A phenylalanine in a surface loop, with a glutamate right beside it, marks this site on the non-heme iron oxygenase ferredoxin subunit from Betaproteobacteria. The binder is a nanobody. Every structure and outcome here is computed, and none has been measured.

Target sequence: MNTNWTDLMPLTDSFEGEVVRVELANKNLAIYQINGKVYCTDNQCTHGNALLSDGVIDGYEIECPFHQGRFDIRDGRVMCDPAEKALKSYPILIKEDRIWVDLN

Starting nanobody: EVQLVESGGGLVQPGGSLRLSCAASGFEIDDILMSWVRQAPGKGLEWVSYIYGEEGAINYADSVKGRFTISRDNSKNTLYLQMNSLRAEDTASYYCARGFDRKGKFGVWGQGTLVTVSS

The predicted pose of the binder on its target:
Amino acid sequence: MNTNWTDLMPLTDSFEGEVVRVELANKNLAIYQINGKVYCTDNQCTHGNALLSDGVIDGYEIECPFHQGRFDIRDGRVMCDPAEKALKSYPILIKEDRIWVDLN
Amino acid sequence: EVQLVESGGGLVQPGGSLRLSCAASGFEIDDILMSWVRQAPGKGLEWVSYIYGEEGAINYADSVKGRFTISRDNSKNTLYLQMNSLRAEDTASYYCARGFDRKGKFGVWGQGTLVTVSS
């Protein structure tokens, strides 16, 4: 089940209440730490040409920096207008001081 | 209702030992990231150690490796920091925090417990 884990970044570069960008060859990902847990979504806002890593975290919601659309970080679902399409979210695993993701 | 309460600080001579405790209420610590951080007088926050997940993945800042040991007792919902071979530069207020927090604004922190290492 976990044979397709991709190594993303050191855990020590992820901080409570913050979001960081990780760029892979064909993916741009946002990594969040909220209430002691790490989450991962696509980094591009589904409503506009903005990066969520430039946005504002409020509880479990990430607000797009240009259009104020909000998404739930835990599963990517839309929380308010103008966002209409969910973000893709990805399972993560912490091992050997690093964050790993399942890009399935 | 979410709260962290540190205890166990005090005055100790160089080379001595202290054990800090951090009692958590309002959430479980058994599968999340929990950290110890410290702040020396007049300085910024310095991360000390973390424990993460059910398996208890652990790491330490280089300045404390081999001298400090993080642990937890999930049945008591309590985090610990065993500090051995204490040095003057370990003098600080020690805080436990939920998550890997470097700013202290958005996470859950205790009130801190003062450790003073002096002859």
């Amino acid at each position: 089940m976990n044979t397709n884990w991709t190594d993303l970044m050191p855990l020590t570069d992820s901080f409570e209440g913050e979001v960081v960008r990780v760029e892979l060859a064909n993916k741009n990902l946002a990594i969040y730490q909220i209430n002691g847990k790490v989450y991962c979504t696509d980094n591009q806002c589904t409503h506009g040409n903005a990066l969520l890593s430039d946005g504002v975290i409020d509880g479990y919601e990430i607000e797009c920096p240009f259009h104020q659309g909000r998404f739930d970080i835990r599963d990517g679902r839309v929380m308010c207008d103008p966002a209409e399409k969910a973000l893709k979210s990805y399972p993560i695993l912490i091992k050997e001081d690093r964050i790993w993701v399942d890009l399935n | 209702e979410v709260q962290l309460v540190e205890s166990g600080g005090g005055l100790v001579q160089p080379g001595g030992s202290l054990r800090l405790s951090c009692a958590a209420s309002g959430f479980e610590i058994d599968d999340i990231l929990m950290s110890w951080v410290r702040q020396a007088p007049g300085k910024g926050l310095e991360w000390v150690s973390y424990i993460y997940g059910e398996e208890g993945a652990i790491n330490y800042a280089d300045s404390v490796k081999g001298r400090f040991t993080i642990s937890r007792d999930n049945s008591k919902n309590t985090l610990y920091l065993q500090m051995n071979s204490l040095r003057a530069e370990d003098t600080a207020s020690y805080y436990c925090a939920r998550g890997f927090d470097r700013k202290g604004k958005f996470g859950v922190w205790g009130q801190g417990t003062l450790v003073t290492v002096s002859s």

Numbering runs sequentially along each chain, without an antibody scheme. The site includes the target's Phe15 and Glu16, helical Leu11 and Thr12, the stretch from Gln33 to Val38, and Glu18, Ile94 and Asp97. Each round mutates the nanobody and compares it with the reference, the best design so far.

Round 1. True or false: compared with the reference, Ile32→Leu changes predicted binding very little.

Result: True, and the reference stays. In CDR1, leucine rests against the target's Gly36 and Lys37 just as isoleucine does. The two are equally large and nonpolar, and this spot seems indifferent to their branching.

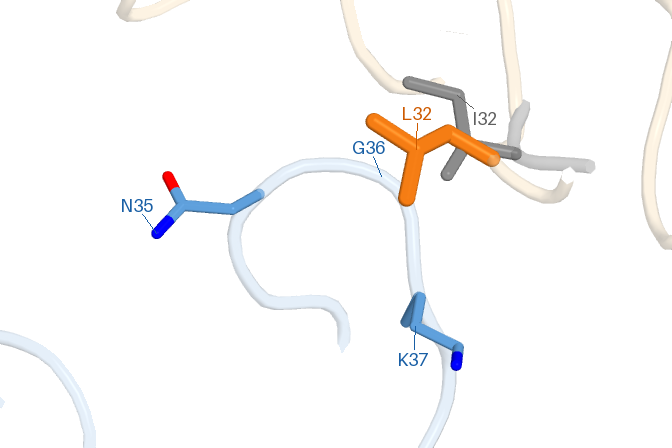
Ile32→Leu beside Asn35, Gly36 and Lys37, with the old side chain gray, the new one orange and target residues blue. Here and below, any dashes link polar atoms that lie close in one sampled model; the discussion ignores those that don't recur across predictions.

Round 2. Would Gly99→Met disrupt binding to the target?

Result: Yes, predicted binding is severely disrupted. Gly99 in CDR3 only grazes the target's Glu16, Gln33 and Gly36, and with methionine the nanobody cannot be placed reliably. Glycine has no side chain and allows unusual backbone angles, so the loop may need its smallness, its flexibility or both.

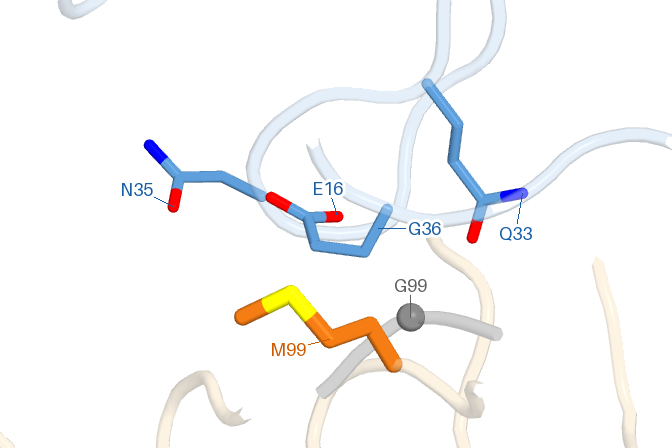
Gly99→Met with the target's Glu16, Gln33, Asn35 and Gly36.

Round 3. Any binding penalty from Tyr52→Phe?

Result: Yes, a predicted penalty. This CDR2 ring lies against the target's Ile94 with or without its hydroxyl. Elsewhere, the binder's Asp101 comes close to the target's Glu18. These like charges could repel, although the link to the mutation is unclear.

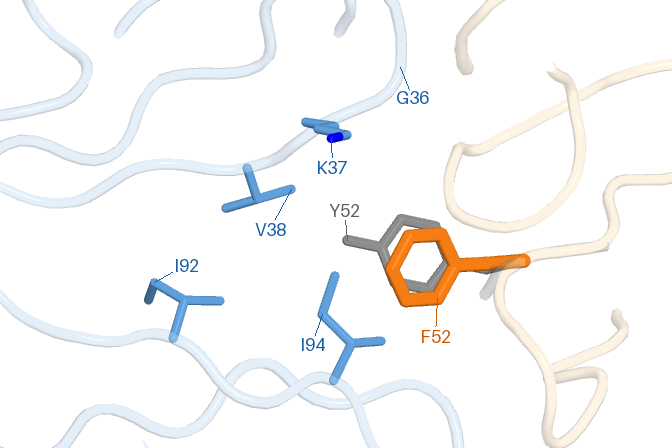
Tyr52→Phe with the target's Lys37, Val38 and Ile94.

Round 4. Is the Phe100→Leu variant predicted to improve on the reference?

Result: Yes, an improvement, and it becomes the reference. Phenylalanine in CDR3 leans on the target's Thr12 and Phe15, whereas leucine meets Leu11 and Thr12. The backbone keeps its hydrogen bonds to Gln33 and the Glu16 backbone. The smaller, more flexible side chain may fit better against the helix.

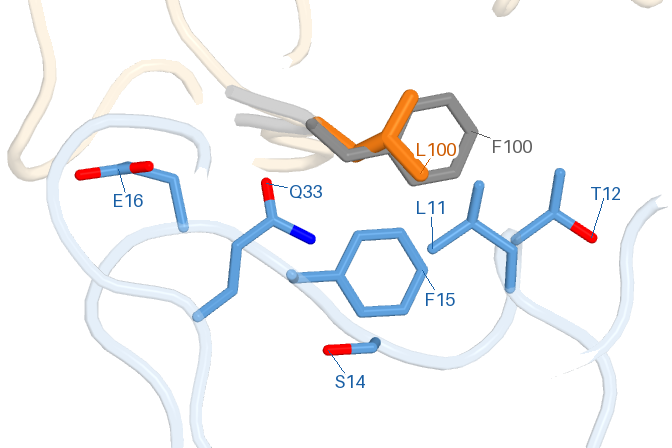
Phe100→Leu with the target's Leu11, Thr12, Phe15 and Glu16.

Round 5. Tell me whether Ile32→Leu together with Gly56→Asn affects how the nanobody binds.

Result: It doesn't appear to in the prediction, so neither is kept. Leu32 again preserves the contacts with the target's Gly36 and Lys37. Position 56 in CDR2 makes no lasting contact as either residue, leaving the new amide without a partner on the target.

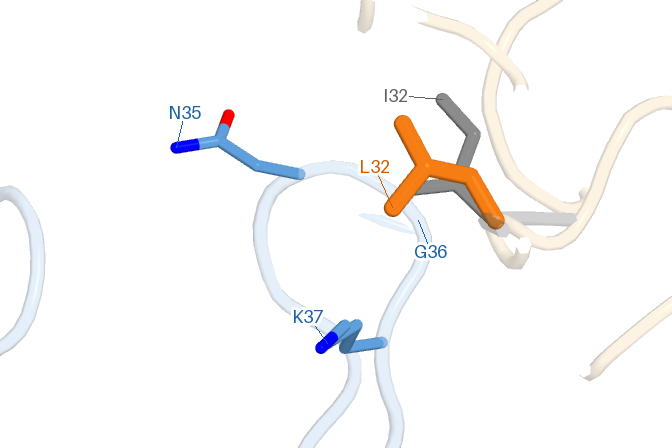
Ile32→Leu with the target's Asn35, Gly36 and Lys37.

Round 6. True or false: Asp31→Phe changes predicted binding very little.

Result: False; it deteriorates. Asp31 in CDR1 forms a salt bridge with the target's Lys37, which phenylalanine merely brushes. Giving up a complementary charge for a bulky ring with little to lean on probably explains the loss.

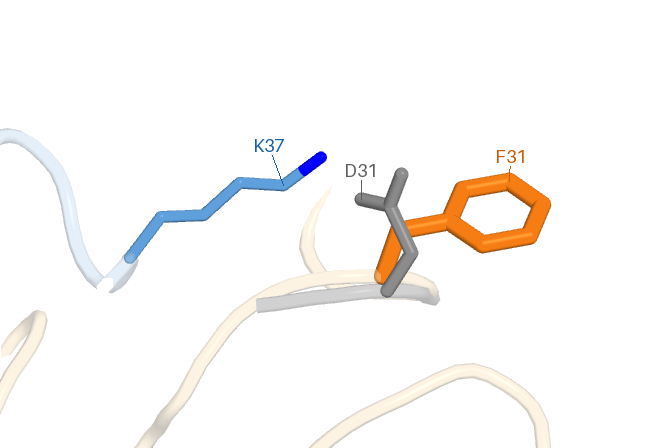
Asp31→Phe beside the target's Lys37.

Round 7. Would Glu55→Leu disrupt binding?

Result: No, predicted binding looks undisturbed, and the reference stays. Glu55 in CDR2 only skims the target's Ile94, and leucine makes no consistent contact. A nonpolar side chain here apparently fails to reach that nonpolar neighbor.

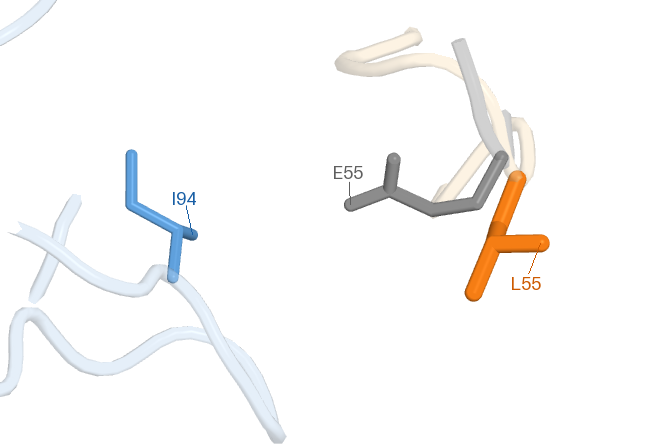
Glu55→Leu near the target's Ile94.

Round 8. Any binding penalty from Ile58→Thr with Asp101→Ser?

Result: None; it's a predicted bonus, and both mutations enter the reference. Before and after, position 58 in CDR2 hardly reaches the target's Asp97, and position 101 in CDR3 hardly reaches Phe15, so contacts do not explain the gain. Serine removes a negative charge near the target's Glu16 and Glu18, which may ease repulsion, but neither mutation is tested alone.

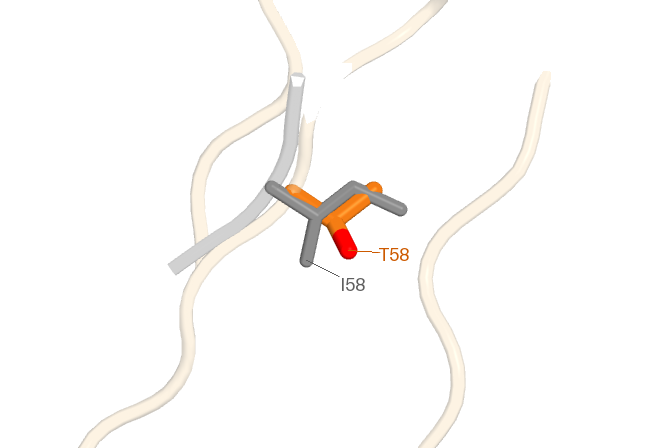
Ile58→Thr, with no target residue close enough to be drawn.

Round 9. Would you kindly say whether Tyr52→Arg is predicted to be an improvement?

Result: No, a step backward. Arginine still lies against the target's Ile94. A flexible, charged chain may cover that nonpolar residue less well than tyrosine, though ring shape cannot be the whole story, since phenylalanine also falls short.

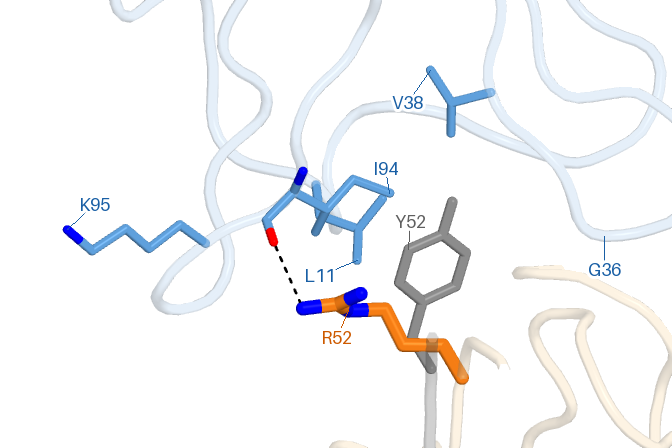
Tyr52→Arg with the target's Val38, Ile94 and Lys95.

Round 10. Tell me whether Arg98→Ser with Gly99→His affects binding.

Result: It seems to: predicted binding weakens sharply. Arg98 in CDR3 lies along the target's Asn35 and hydrogen-bonds to it, while serine loses touch. His99 presses against the target's Glu16 and Asn35.

The binder's Tyr52 gains contact with Lys37 and a hydrogen bond to the Val38 backbone, and Asp31 settles against Lys37. However, Ile32 leaves Lys37, and Leu33 leaves Leu11 and Gly36. This suggests a displaced nanobody, and either mutation could contribute.

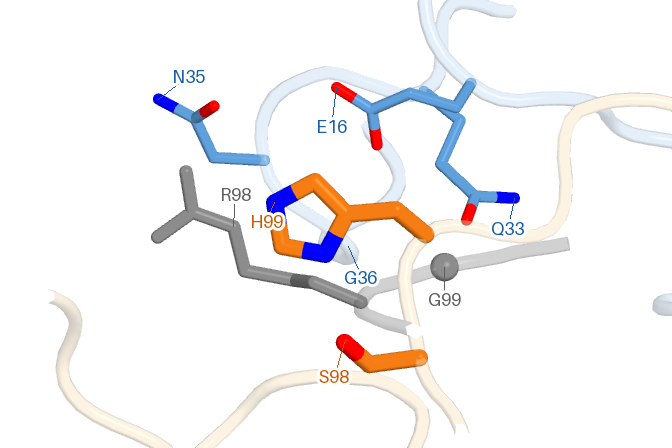
Arg98→Ser and Gly99→His with the target's Glu16, Gln33, Asn35 and Gly36.

Round 11. True or false: Gly99→Tyr changes predicted binding very little.

Result: False; it deteriorates greatly. Glycine's light contacts with the target's Glu16, Gln33 and Gly36 give way to a complex with no dependable arrangement. As with methionine, the side chain probably has nowhere to go.

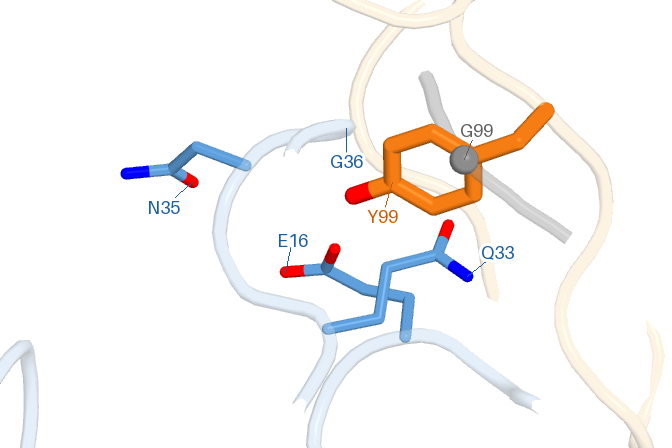
Gly99→Tyr with the target's Glu16, Gln33, Asn35 and Gly36.

Round 12. Would Ile32→Tyr with Leu100→Phe disrupt binding?

Result: No, predicted binding looks undisturbed, and the reference is retained. Tyr32 keeps the contacts with the target's Gly36 and Lys37. Phe100 trades Leu11 for Phe15 while holding Thr12 and its backbone hydrogen bonds.

The binder's Tyr52 gains contact with Leu11 and hydrogen bonds to Asp97. Meanwhile, the binder's Asn59 loses its hydrogen bond and contact with Asp97, and Asp31 loses its salt bridge. These exchanges may balance out, so leucine's advantage at position 100 could depend on its surroundings.

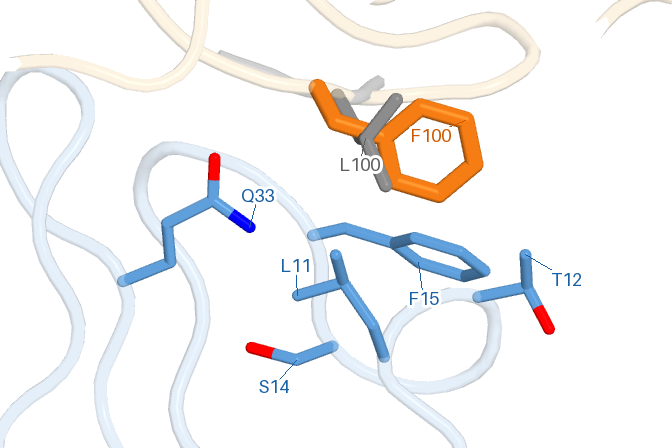
Leu100→Phe with the target's Leu11, Thr12, Phe15 and Gln33.

Round 13. Any binding penalty from Glu28→Thr with Ile32→Leu?

Result: None predicted, and no bonus either, so both are dropped. Position 28 in CDR1 has no stable target contact either way. Leu32 keeps the target's Lys37 but loses Gly36, and Asp31's salt bridge disappears. That bridge thus seems dispensable in some settings, and its loss may be only part of the cost in round 6.

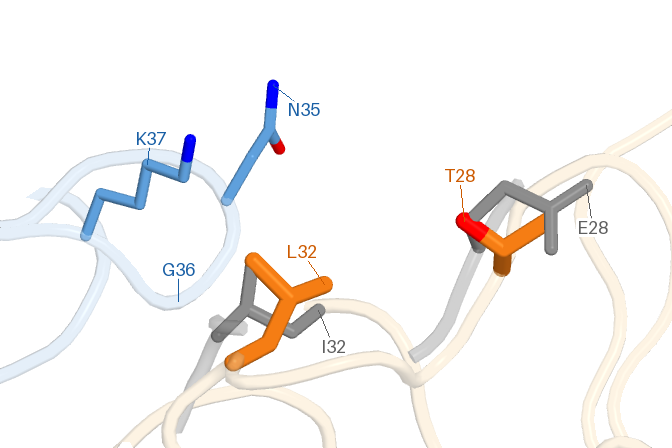
Glu28→Thr and Ile32→Leu with the target's Asn35, Gly36 and Lys37.

Round 14. On the present reference, is Tyr52→Phe predicted to be an improvement?

Result: No, a step backward. The ring still meets the target's Ile94. With serine now at binder position 101, the repulsion proposed in round 3 cannot be the cause. The hydroxyl appears to matter, but it has no steady hydrogen bond to the target in the reference, so the contacts leave the reason open.

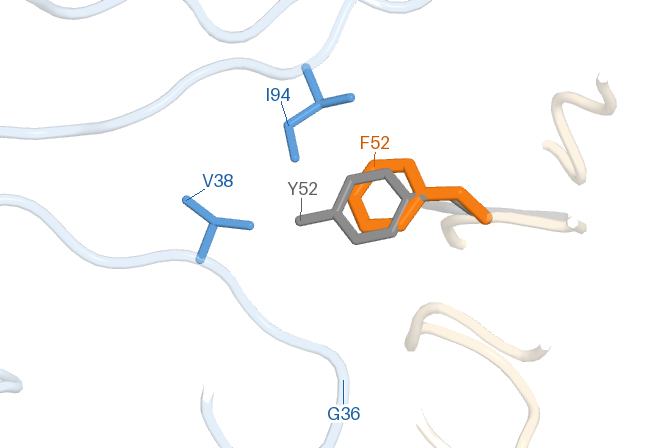
Tyr52→Phe with the target's Gly36, Val38 and Ile94.

Round 15. Tell me whether Ile32→Tyr with Leu100→Ile affects binding.

Result: It seems to: predicted binding weakens greatly. Tyr32 adds the target's Asn35 to its contacts with Gly36 and Lys37. Ile100 keeps Leu11 and the backbone hydrogen bonds but swaps Thr12 for Phe15. Much as in round 12, the binder's Tyr52 gains Leu11 and Asp97, while Asp31's salt bridge and Asn59's hydrogen bond go.

The two variants differ only at position 100, which implicates isoleucine, at least alongside Tyr32. Branching next to the backbone may keep it from reaching Thr12, which leucine and phenylalanine both touch.

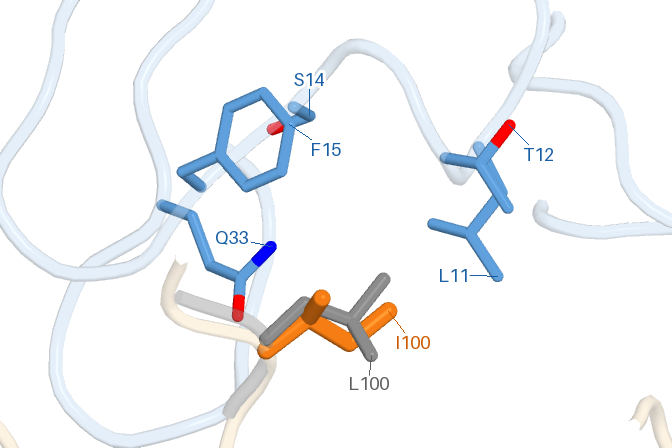
Leu100→Ile with the target's Leu11, Thr12, Phe15 and Gln33.

Round 16. True or false: Asn59→Asp with Gly99→Glu changes predicted binding very little.

Result: False; it deteriorates severely, and no trustworthy placement emerges. Asn59 in CDR2 normally touches and hydrogen-bonds to the target's Asp97, where aspartate would face a like charge. Glu99 would bring both bulk and negative charge toward the target's Glu16. The two effects cannot be separated.

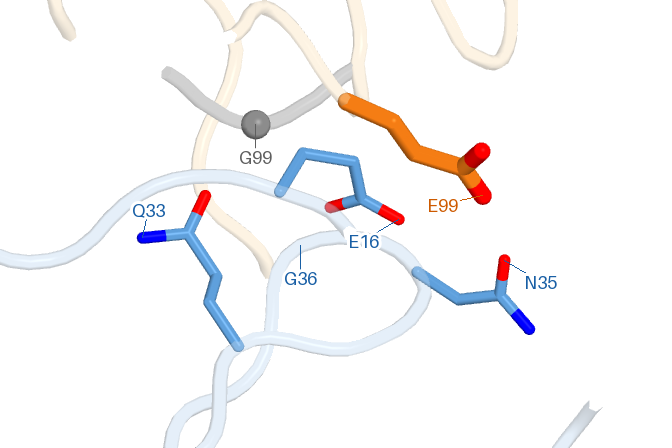
Gly99→Glu laid onto the earlier design's pose, with the target's Glu16, Gln33, Asn35 and Gly36.

Round 17. Would Gly99→Asp disrupt binding?

Result: Yes, predicted binding is badly disrupted. Aspartate only brushes the target's Phe15 and Glu16. The binder's Leu100 loses its backbone hydrogen bonds to Glu16 and Gln33, and Leu33 loses Leu11. New contacts from Tyr52 to the target's Val38 and from Arg98 to Gly36 do not compensate. Since uncharged replacements also fare badly, crowding or backbone strain is a likelier common cause than charge.

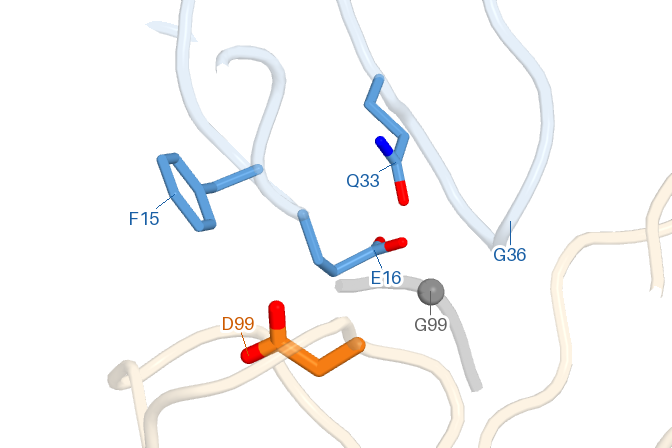
Gly99→Asp with the target's Phe15, Glu16, Gln33 and Gly36.

Round 18. Any binding penalty from Tyr50→Phe with Thr58→Leu?

Result: Yes, a predicted penalty. Phe50 in CDR2 keeps tyrosine's contact with the target's Leu11 but lacks the hydroxyl that hydrogen-bonds to Asp97. Position 58 stays at the fringe of Asp97 as either residue. The lost bond is a plausible cause, though the pairing leaves that unproven.

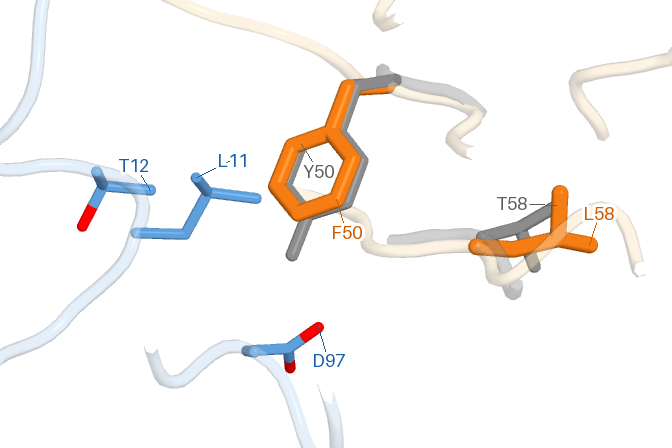
Tyr50→Phe and Thr58→Leu with the target's Leu11, Thr12 and Asp97.

The best design is the reference from round 8, carrying Ile58→Thr, Phe100→Leu and Asp101→Ser. It is predicted to bind far better than the starting nanobody, with moderate confidence in the modelled interface.

Final nanobody: EVQLVESGGGLVQPGGSLRLSCAASGFEIDDILMSWVRQAPGKGLEWVSYIYGEEGATNYADSVKGRFTISRDNSKNTLYLQMNSLRAEDTASYYCARGLSRKGKFGVWGQGTLVTVSS

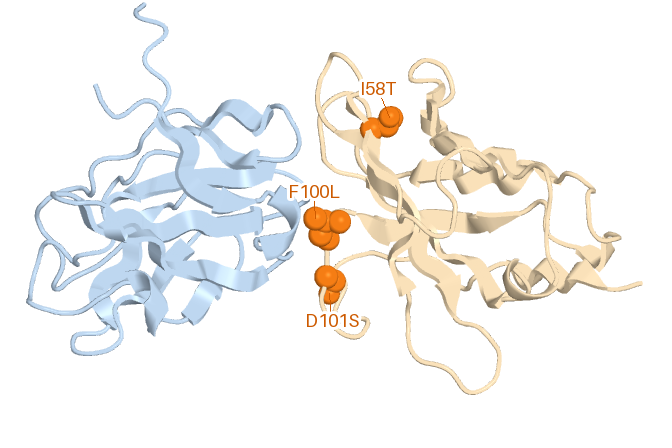
The whole final complex, with the target pale blue, the binder pale orange and side chains that differ from the start as orange spheres.

What does this target want from a binder? The predictions favor a CDR3 with glycine at 99 and leucine at 100, the latter touching the target's Leu11 and Thr12 while its backbone bonds to Glu16 and Gln33. On either side, Arg98 hydrogen-bonds to Asn35, and Arg102 lies against Phe15 and forms a salt bridge with Glu18, though neither arginine is tested alone. Ser101 and Thr58 are favored as a pair.

In CDR2, the predictions favor tyrosine at 52 against the target's Ile94 and, less certainly, Tyr50 and Asn59 as hydrogen-bond partners for Asp97. In CDR1, aspartate is preferred to phenylalanine at 31, opposite Lys37. Position 32 accepts isoleucine or leucine, and the unmutated Leu33 touches Leu11 and bonds backbone to backbone with Gly36. The changes tried at 28, 55 and 56 offer little.

Above all, the predictions advise against replacing Gly99. They also disfavor phenylalanine or arginine at 52 and, with less certainty, isoleucine at 100, removing the Tyr50 hydroxyl, or placing negative charge opposite the target's acidic residues.